The target was the glutathione-dependent formaldehyde-activating protein GFA from Alphaproteobacteria: MYETITGTENKYFDGGCHCGAVRFRLIGPLTPLLICHCDDCRRISGTSWAATSVPDHCFKITSSSDALRWYDSSSWAKRGFCNVCGSCMFYSMNGEGRISIAPGVLDDNDMLRVRGQIFAISHPLWCKPDPDVPHLDDFFKP

The starting design was a 65-residue minibinder: NAYRDYLIRFHLRMIAEVARGIRSGTTSKRDAMHRLGMYYTRAVELGSEETMRAARAVMREVLSR

Predicted structure:
Amino acid sequence: MYETITGTENKYFDGGCHCGAVRFRLIGPLTPLLICHCDDCRRISGTSWAATSVPDHCFKITSSSDALRWYDSSSWAKRGFCNVCGSCMFYSMNGEGRISIAPGVLDDNDMLRVRGQIFAISHPLWCKPDPDVPHLDDFFKP
Amino acid sequence: NAYRDYLIRFHLRMIAEVARGIRSGTTSKRDAMHRLGMYYTRAVELGSEETMRAARAVMREVLSR
Repeated sequence: MYETITGTENKYFDGGCHCGAVRFRLIGPLTPLLICHCDDCRRISGTSWAATSVPDHCFKITSSSDALRWYDSSSWAKRGFCNVCGSCMFYSMNGEGRISIAPGVLDDNDMLRVRGQIFAISHPLWCKPDPDVPHLDDFFKP
Repeated sequence: NAYRDYLIRFHLRMIAEVARGIRSGTTSKRDAMHRLGMYYTRAVELGSEETMRAARAVMREVLSR
């Protein structure tokens, strides 16, 4: 089974950008957070990128504004942000059928837990990975 | 379950696509590593050893170039 956070089953989780122009709702269960330290994630978000995820059918935009924009960050993925306040909120792999959501844009995010991190070796000196979080890609170190 | 099997097949196809892109020169090393890393995180979440192995193999090929 897909790993999920206990107690998030069949619950709604609302969120939005800083200015409120983009609002959304998730239907649980939610996945534990994965943190990416790669250069692309850092340039897009300003720091490491953490995300939970749900299937596409468990995600709905609930605001009526057209402030949500998608940036095709590569040929295989896009990033969703608010064009009014700039909040970097979503990540979607083309064709996967899932959407990834930054924990900071959920109204209540205290139930979220970090499962692991990837590309931690790429971290800048000012952004040290938590040593207690598993490094999912340690197999790169011969 | 059919949803898990779909995700495994999807990621295996995408990993193979990265391998083809590296071999043909249409995918940069930087983009390939990022893309493979994201597929690898999904493989861990799915508990799919086959998918994890496939991603690692292509990552090693990228790094050897």

The site on the target combined hydrophobic residues (Leu34, Trp76, Met93, Ile118, Phe119, Phe139, Phe140), an acidic pair (Asp39, Asp40), the stretch from Gly95 to Arg98, and the N-terminus. The second of the binder's three helices made most of the contacts. Nothing here was measured; every structure and effect was predicted. Each trial altered the best design so far, termed the parent. Below, substituted residues belong to the binder and their contact partners to the target.

The first trial, H34K, replaced a helix 2 histidine that lay against Cys38, Asp40 and Trp76. The predicted comparison with the parent read as equivalent, and the parent was retained. The lysine formed salt bridges with Asp39 and Asp40 but left Cys38 and Trp76, so charge pairing may simply have compensated for lost packing.

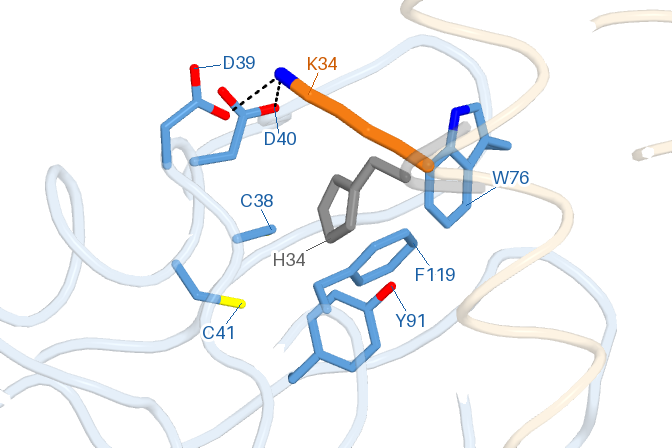
H34K beside target Cys38, Asp39, Asp40 and Trp76, with the old side chain gray, the new one orange and target residues blue. Each close-up shows one of several predicted models, with close polar atoms joined by dashes; only those that persist from model to model count as bonds in the text.

D31F+H34M changed the same histidine along with Asp31, which hydrogen-bonded to Trp76. The pair seemed to diminish predicted affinity and was dropped. Met34 still rested on Asp40 and Trp76, whereas Phe31 only grazed Asp40. Removing two polar side chains beside an acidic patch was a plausible cost, though neither substitution was tested alone.

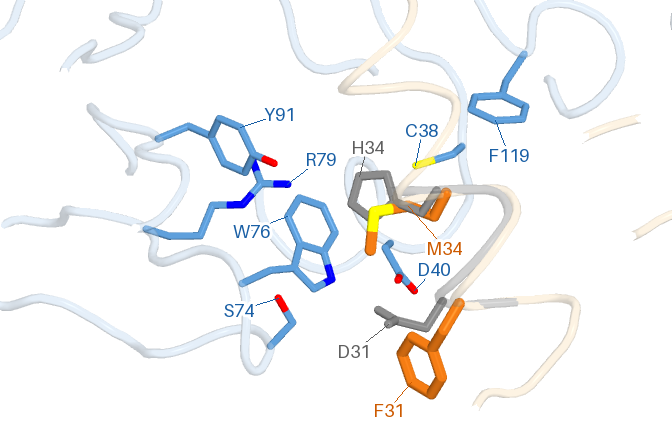
D31F+H34M near target Cys38, Asp40 and Trp76.

V44S+E45D altered the end of helix 2, where Val44 brushed Arg115, and Glu45 lay on Leu34 and shared a backbone hydrogen bond with Glu3. Set against the parent, the variant was indistinguishable in predicted binding and was not kept. Ser44 remained marginal, while the shorter Asp45 exchanged its former contacts for a salt bridge to Arg115, apparently an even trade.

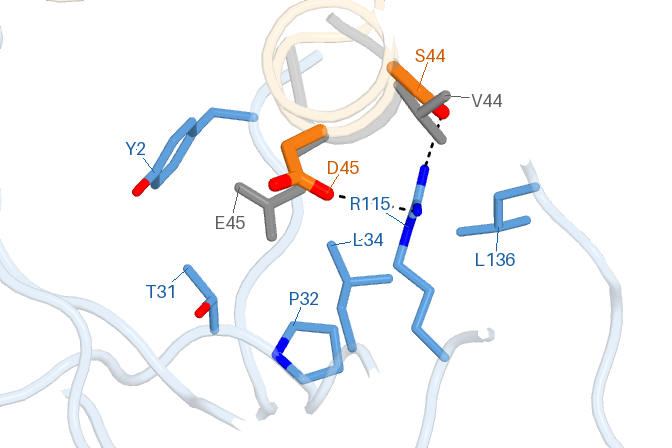
V44S+E45D with target Leu34, Arg115 and Leu136.

M38H+R42N addressed the middle of that helix. Met38 was seated on Trp76, Tyr91 and Met93; Arg42 lay across Met93, paired with Glu96 and hydrogen-bonded to Ser100, close to the like charge of Arg98. The variant was expected to bind on par with the parent, which stayed in place. His38 met Trp76, Met93 and Phe119, but Asn42 scarcely reached the target. Relief of repulsion from Arg98, or new packing of binder Tyr6 and Leu7 on Glu96, may have offset the lost bonds.

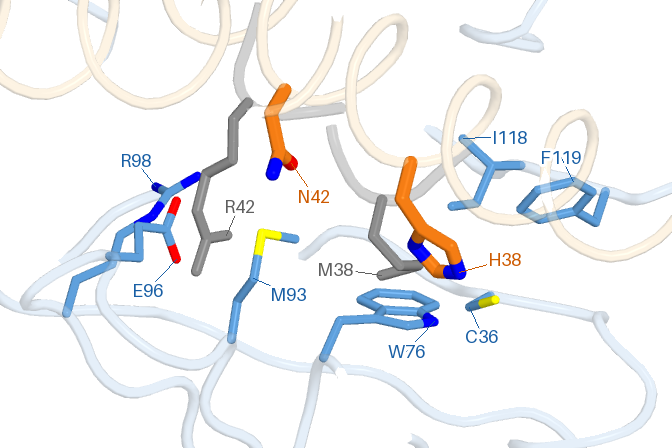
M38H+R42N among target Trp76, Met93, Glu96, Arg98 and Phe119.

S48D+M52Q changed a loop serine and a helix 3 methionine, neither in steady contact with the target. Following these substitutions, the modelled complex was more stable, and the variant became the parent. The new residues also stayed clear of the target. Small shifts elsewhere, including packing of binder Met38 on Cys36, did not clearly explain the gain; an effect on the binder's own fold was possible.

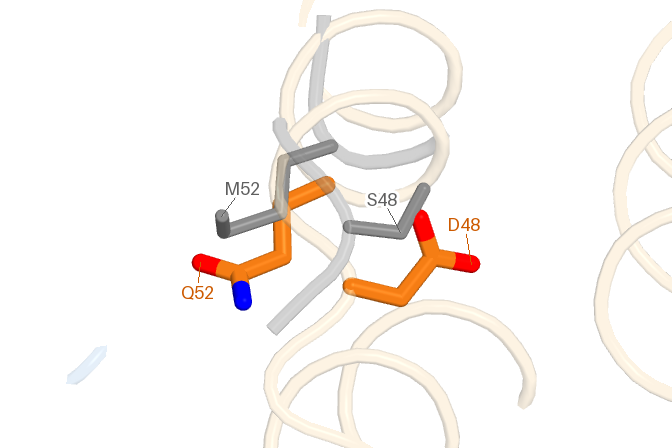
S48D+M52Q, with no target residue close enough to be drawn.

G37Y placed an aromatic ring on helix 2 where glycine had only skimmed Ile118 and Phe119. Per the model, binding moved downward, and the glycine was retained. Tyr37 packed against Phe119 and Asp137, while neighbouring binder Met38 lost Cys36. The added bulk probably disturbed the seating of the helix, outweighing the new contacts.

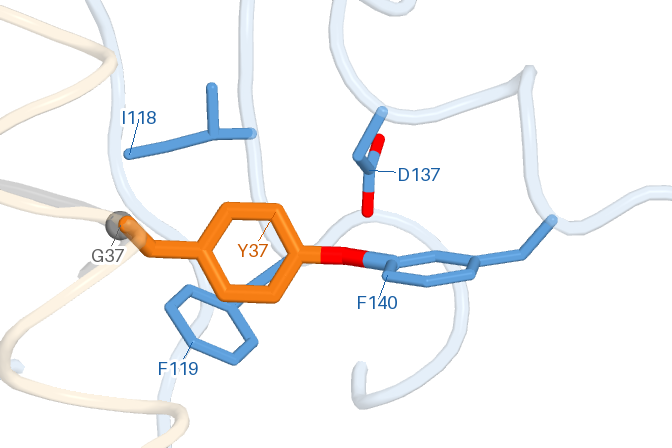
G37Y facing target Ile118, Phe119, Asp137 and Phe140.

R30M+V44A replaced an arginine paired with Asp40 and a valine that, in this parent, rested on Leu136. The computed result was worse than the parent's, and the pair was discarded. Met30 found no lasting partner, Ala44 merely brushed Arg115, and binder Tyr40 lost its hold on Leu136. Either the missing salt bridge or the loosened packing could have been responsible.

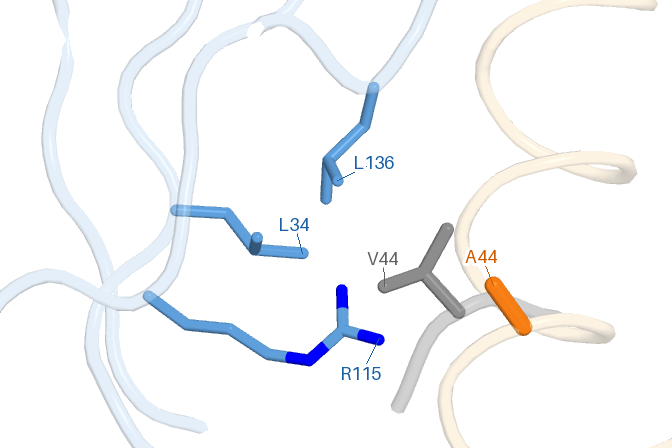
V44A near target Leu34, Arg115 and Leu136.

Y6R+L46V changed Tyr6 in helix 1, hydrogen-bonded to the Gly95 backbone, and Leu46, which lay on Tyr2. The pair seemed to leave predicted affinity intact and was not adopted. Arg6 made only slight contact with Glu96, but binder Leu7 and His11 settled against that residue, perhaps compensating. Val46 still reached Tyr2, suggesting that a smaller aliphatic group sufficed.

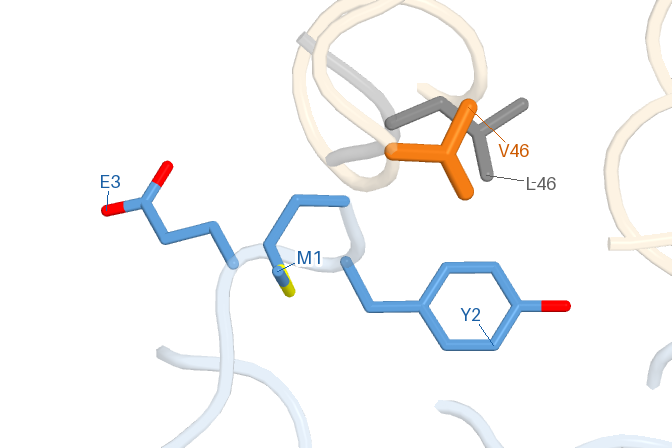
L46V beside target Met1, Tyr2 and Glu3.

Y40R+L63H replaced Tyr40, which packed on Leu136 and hydrogen-bonded to its backbone, and Leu63, which touched Phe140 from helix 3. Compared with the parent, the variant showed no distinguishable change in modelled binding, so the parent stood. Arg40 preserved the backbone bond, while His63 had no steady contact. The hydrophobic contacts of both original residues thus appeared dispensable.

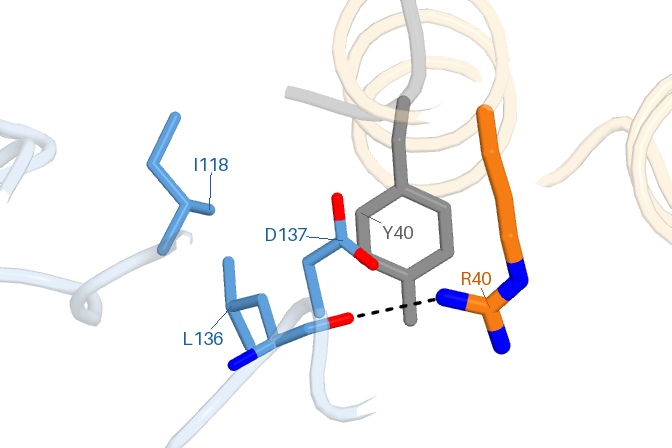
Y40R near target Ile118, Leu136 and Asp137.

R42L+M59I exchanged Arg42, with its contacts to Met93, Glu96, Arg98 and Ser100, and Met59, which lay on Phe139. Weaker binding than the parent's was expected, and the variant was set aside. Ile59 kept Phe139, but Leu42 made only glancing contacts, and binder Met38 lost Trp76. Since Asn42 had been tolerated alongside His38, losing arginine was an incomplete explanation; a nonpolar group near two charges, or the branched Ile59, may have contributed.

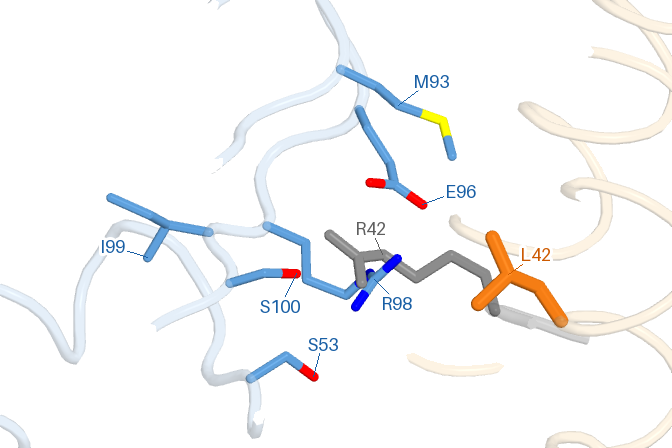
R42L amid target Met93, Glu96, Arg98 and Ser100.

L63R changed only the leucine resting on Phe140. After this substitution the complex was predicted to be more stable, and it was carried forward. Arg63 hydrogen-bonded to the backbone of Phe139, while binder Arg30 regained a salt bridge to Asp39 and binder His34 packed on Phe119. A long, flexible donor could plausibly reach a carbonyl that the shorter histidine had not.

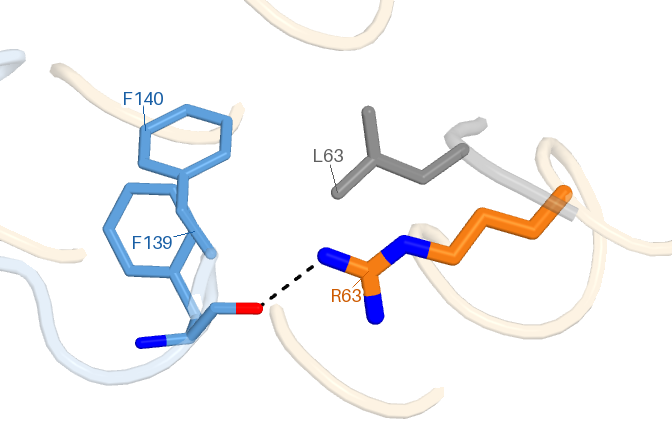
L63R beside target Phe139 and Phe140.

Y3N+R30K+G37E altered three positions: Tyr3 lay on Pro55 and hydrogen-bonded to Arg98, Arg30 paired with Asp39, and Gly37 skimmed Phe119 and Phe139. In the model, binding declined relative to the parent, which was kept. Asn3 hardly touched His57, Lys30 held no steady contact despite its charge, and Glu37 pressed on Phe119 as binder Tyr40 lost Phe139. Crowding at position 37 would agree with G37Y, but the three effects could not be separated.

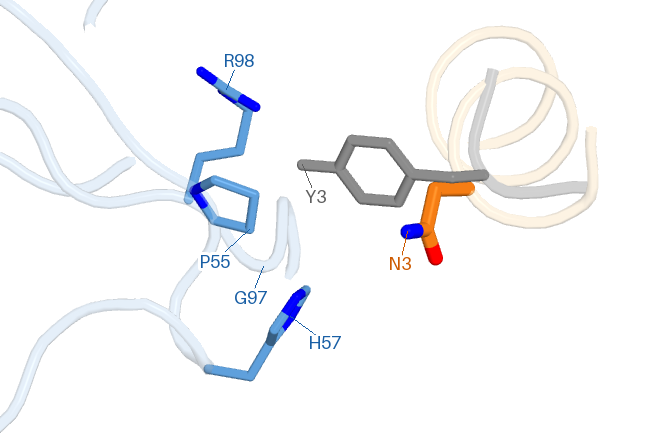
Y3N near target Pro55, His57 and Arg98.

R4A+V44I changed two peripheral residues, Arg4 grazing Met1, and Val44 grazing Arg115 and Leu136. The prediction came out worse than for the parent, and neither was retained. Ala4 just reached Tyr2, Ile44 packed on Leu136, and binder Glu45 shifted from Tyr2 to Thr31. Contacts were mostly gained, so they offered little explanation for the decline.

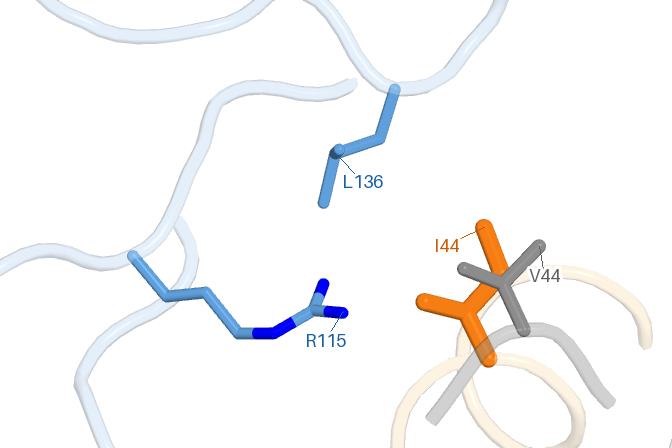
V44I between target Arg115 and Leu136.

F10L+R56A+R63Q replaced Phe10, which covered Gly95 and Glu96; Arg56, which paired with Asp138 and lay on Phe139; and Arg63, bonded to the Phe139 backbone. Together they seemed to diminish predicted affinity greatly and were rejected. Leu10 retained only Glu96, Ala56 kept Phe139 without the salt bridge, and Gln63 rested on Phe140 without the hydrogen bond. Weakening both flanking helices at once, including undoing the favourable L63R, probably accounted for the size of the loss.

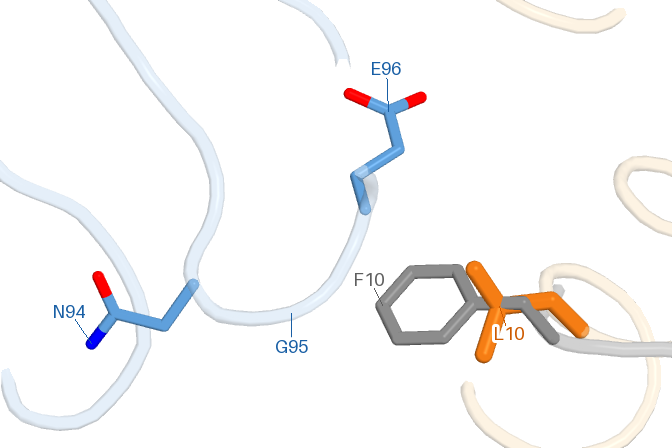
F10L over target Asn94, Gly95 and Glu96.

L7E+M38V+R56H involved all three helices. Leu7 touched Tyr2 and Arg98, Met38 sat on Trp76 and Tyr91, and Arg56 engaged Asp138 and Phe139. Set against the parent, this variant was superior in predicted binding and replaced it. Glu7 kept its packing and added a hydrogen bond to Tyr2 and a salt bridge to Arg98, despite nearby Glu96. Val38 fitted against Trp76, Met93 and Phe119, and His56 retained Phe139. Charge pairing and compact packing were both plausible contributors, with neither isolated, and the Asp138 salt bridge appeared expendable.

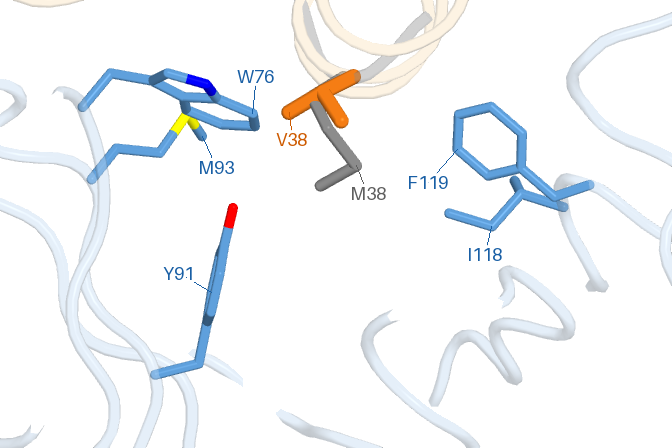
M38V among target Trp76, Tyr91, Met93 and Phe119.

L46F enlarged a leucine that lay on Tyr2 and shared a backbone hydrogen bond with Met1. The variant was expected to bind more weakly than the parent and was not kept. Phe46 preserved both contacts, but binder Arg42 lost its packing on Met93 and Glu96 and its bond to Ser100. As valine had been tolerated here, the larger ring may have displaced the end of the helix.

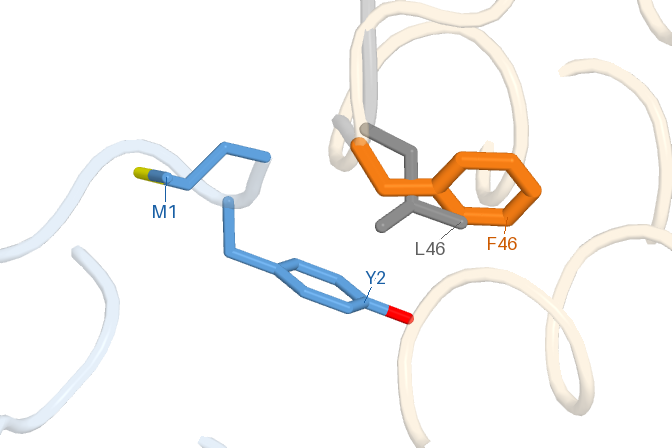
L46F beside target Met1 and Tyr2.

The best design overall therefore carried L7E+M38V+S48D+M52Q+R56H+L63R, and was predicted to bind far better than the starting design, with a confidently modelled interface: NAYRDYEIRFHLRMIAEVARGIRSGTTSKRDAMHRLGVYYTRAVELGDEETQRAAHAVMREVRSR

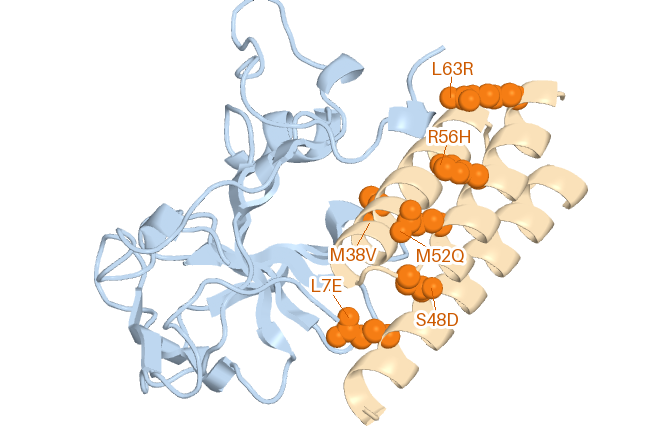
The final complex, with the target pale blue, the binder pale orange and side chains differing from the start as orange spheres.

Taken together, the predictions favoured a closely seated helix 2, with binder His34 and Val38 against target Trp76 and Phe119, binder Thr41 on target Ile118, glycine at 37 and a modest aliphatic residue at 46. Polar support came from binder Arg30 at target Asp39, and from binder Glu7 and Arg42 at target Arg98 and Glu96, respectively. On the flanks, binder Phe10 covered the target loop around Gly95, while binder His56 and Met59 lay on target Phe139. Arginine was preferred at binder position 63, although its hydrogen bond was not a steady feature of the final model, and the polar Asp48 and Gln52 were favoured as a pair away from the interface. The predictions argued most directly against aromatic bulk at binder positions 37 and 46 and, from combined substitutions only, against replacing Arg30 or shortening positions 10, 56 and 63 together.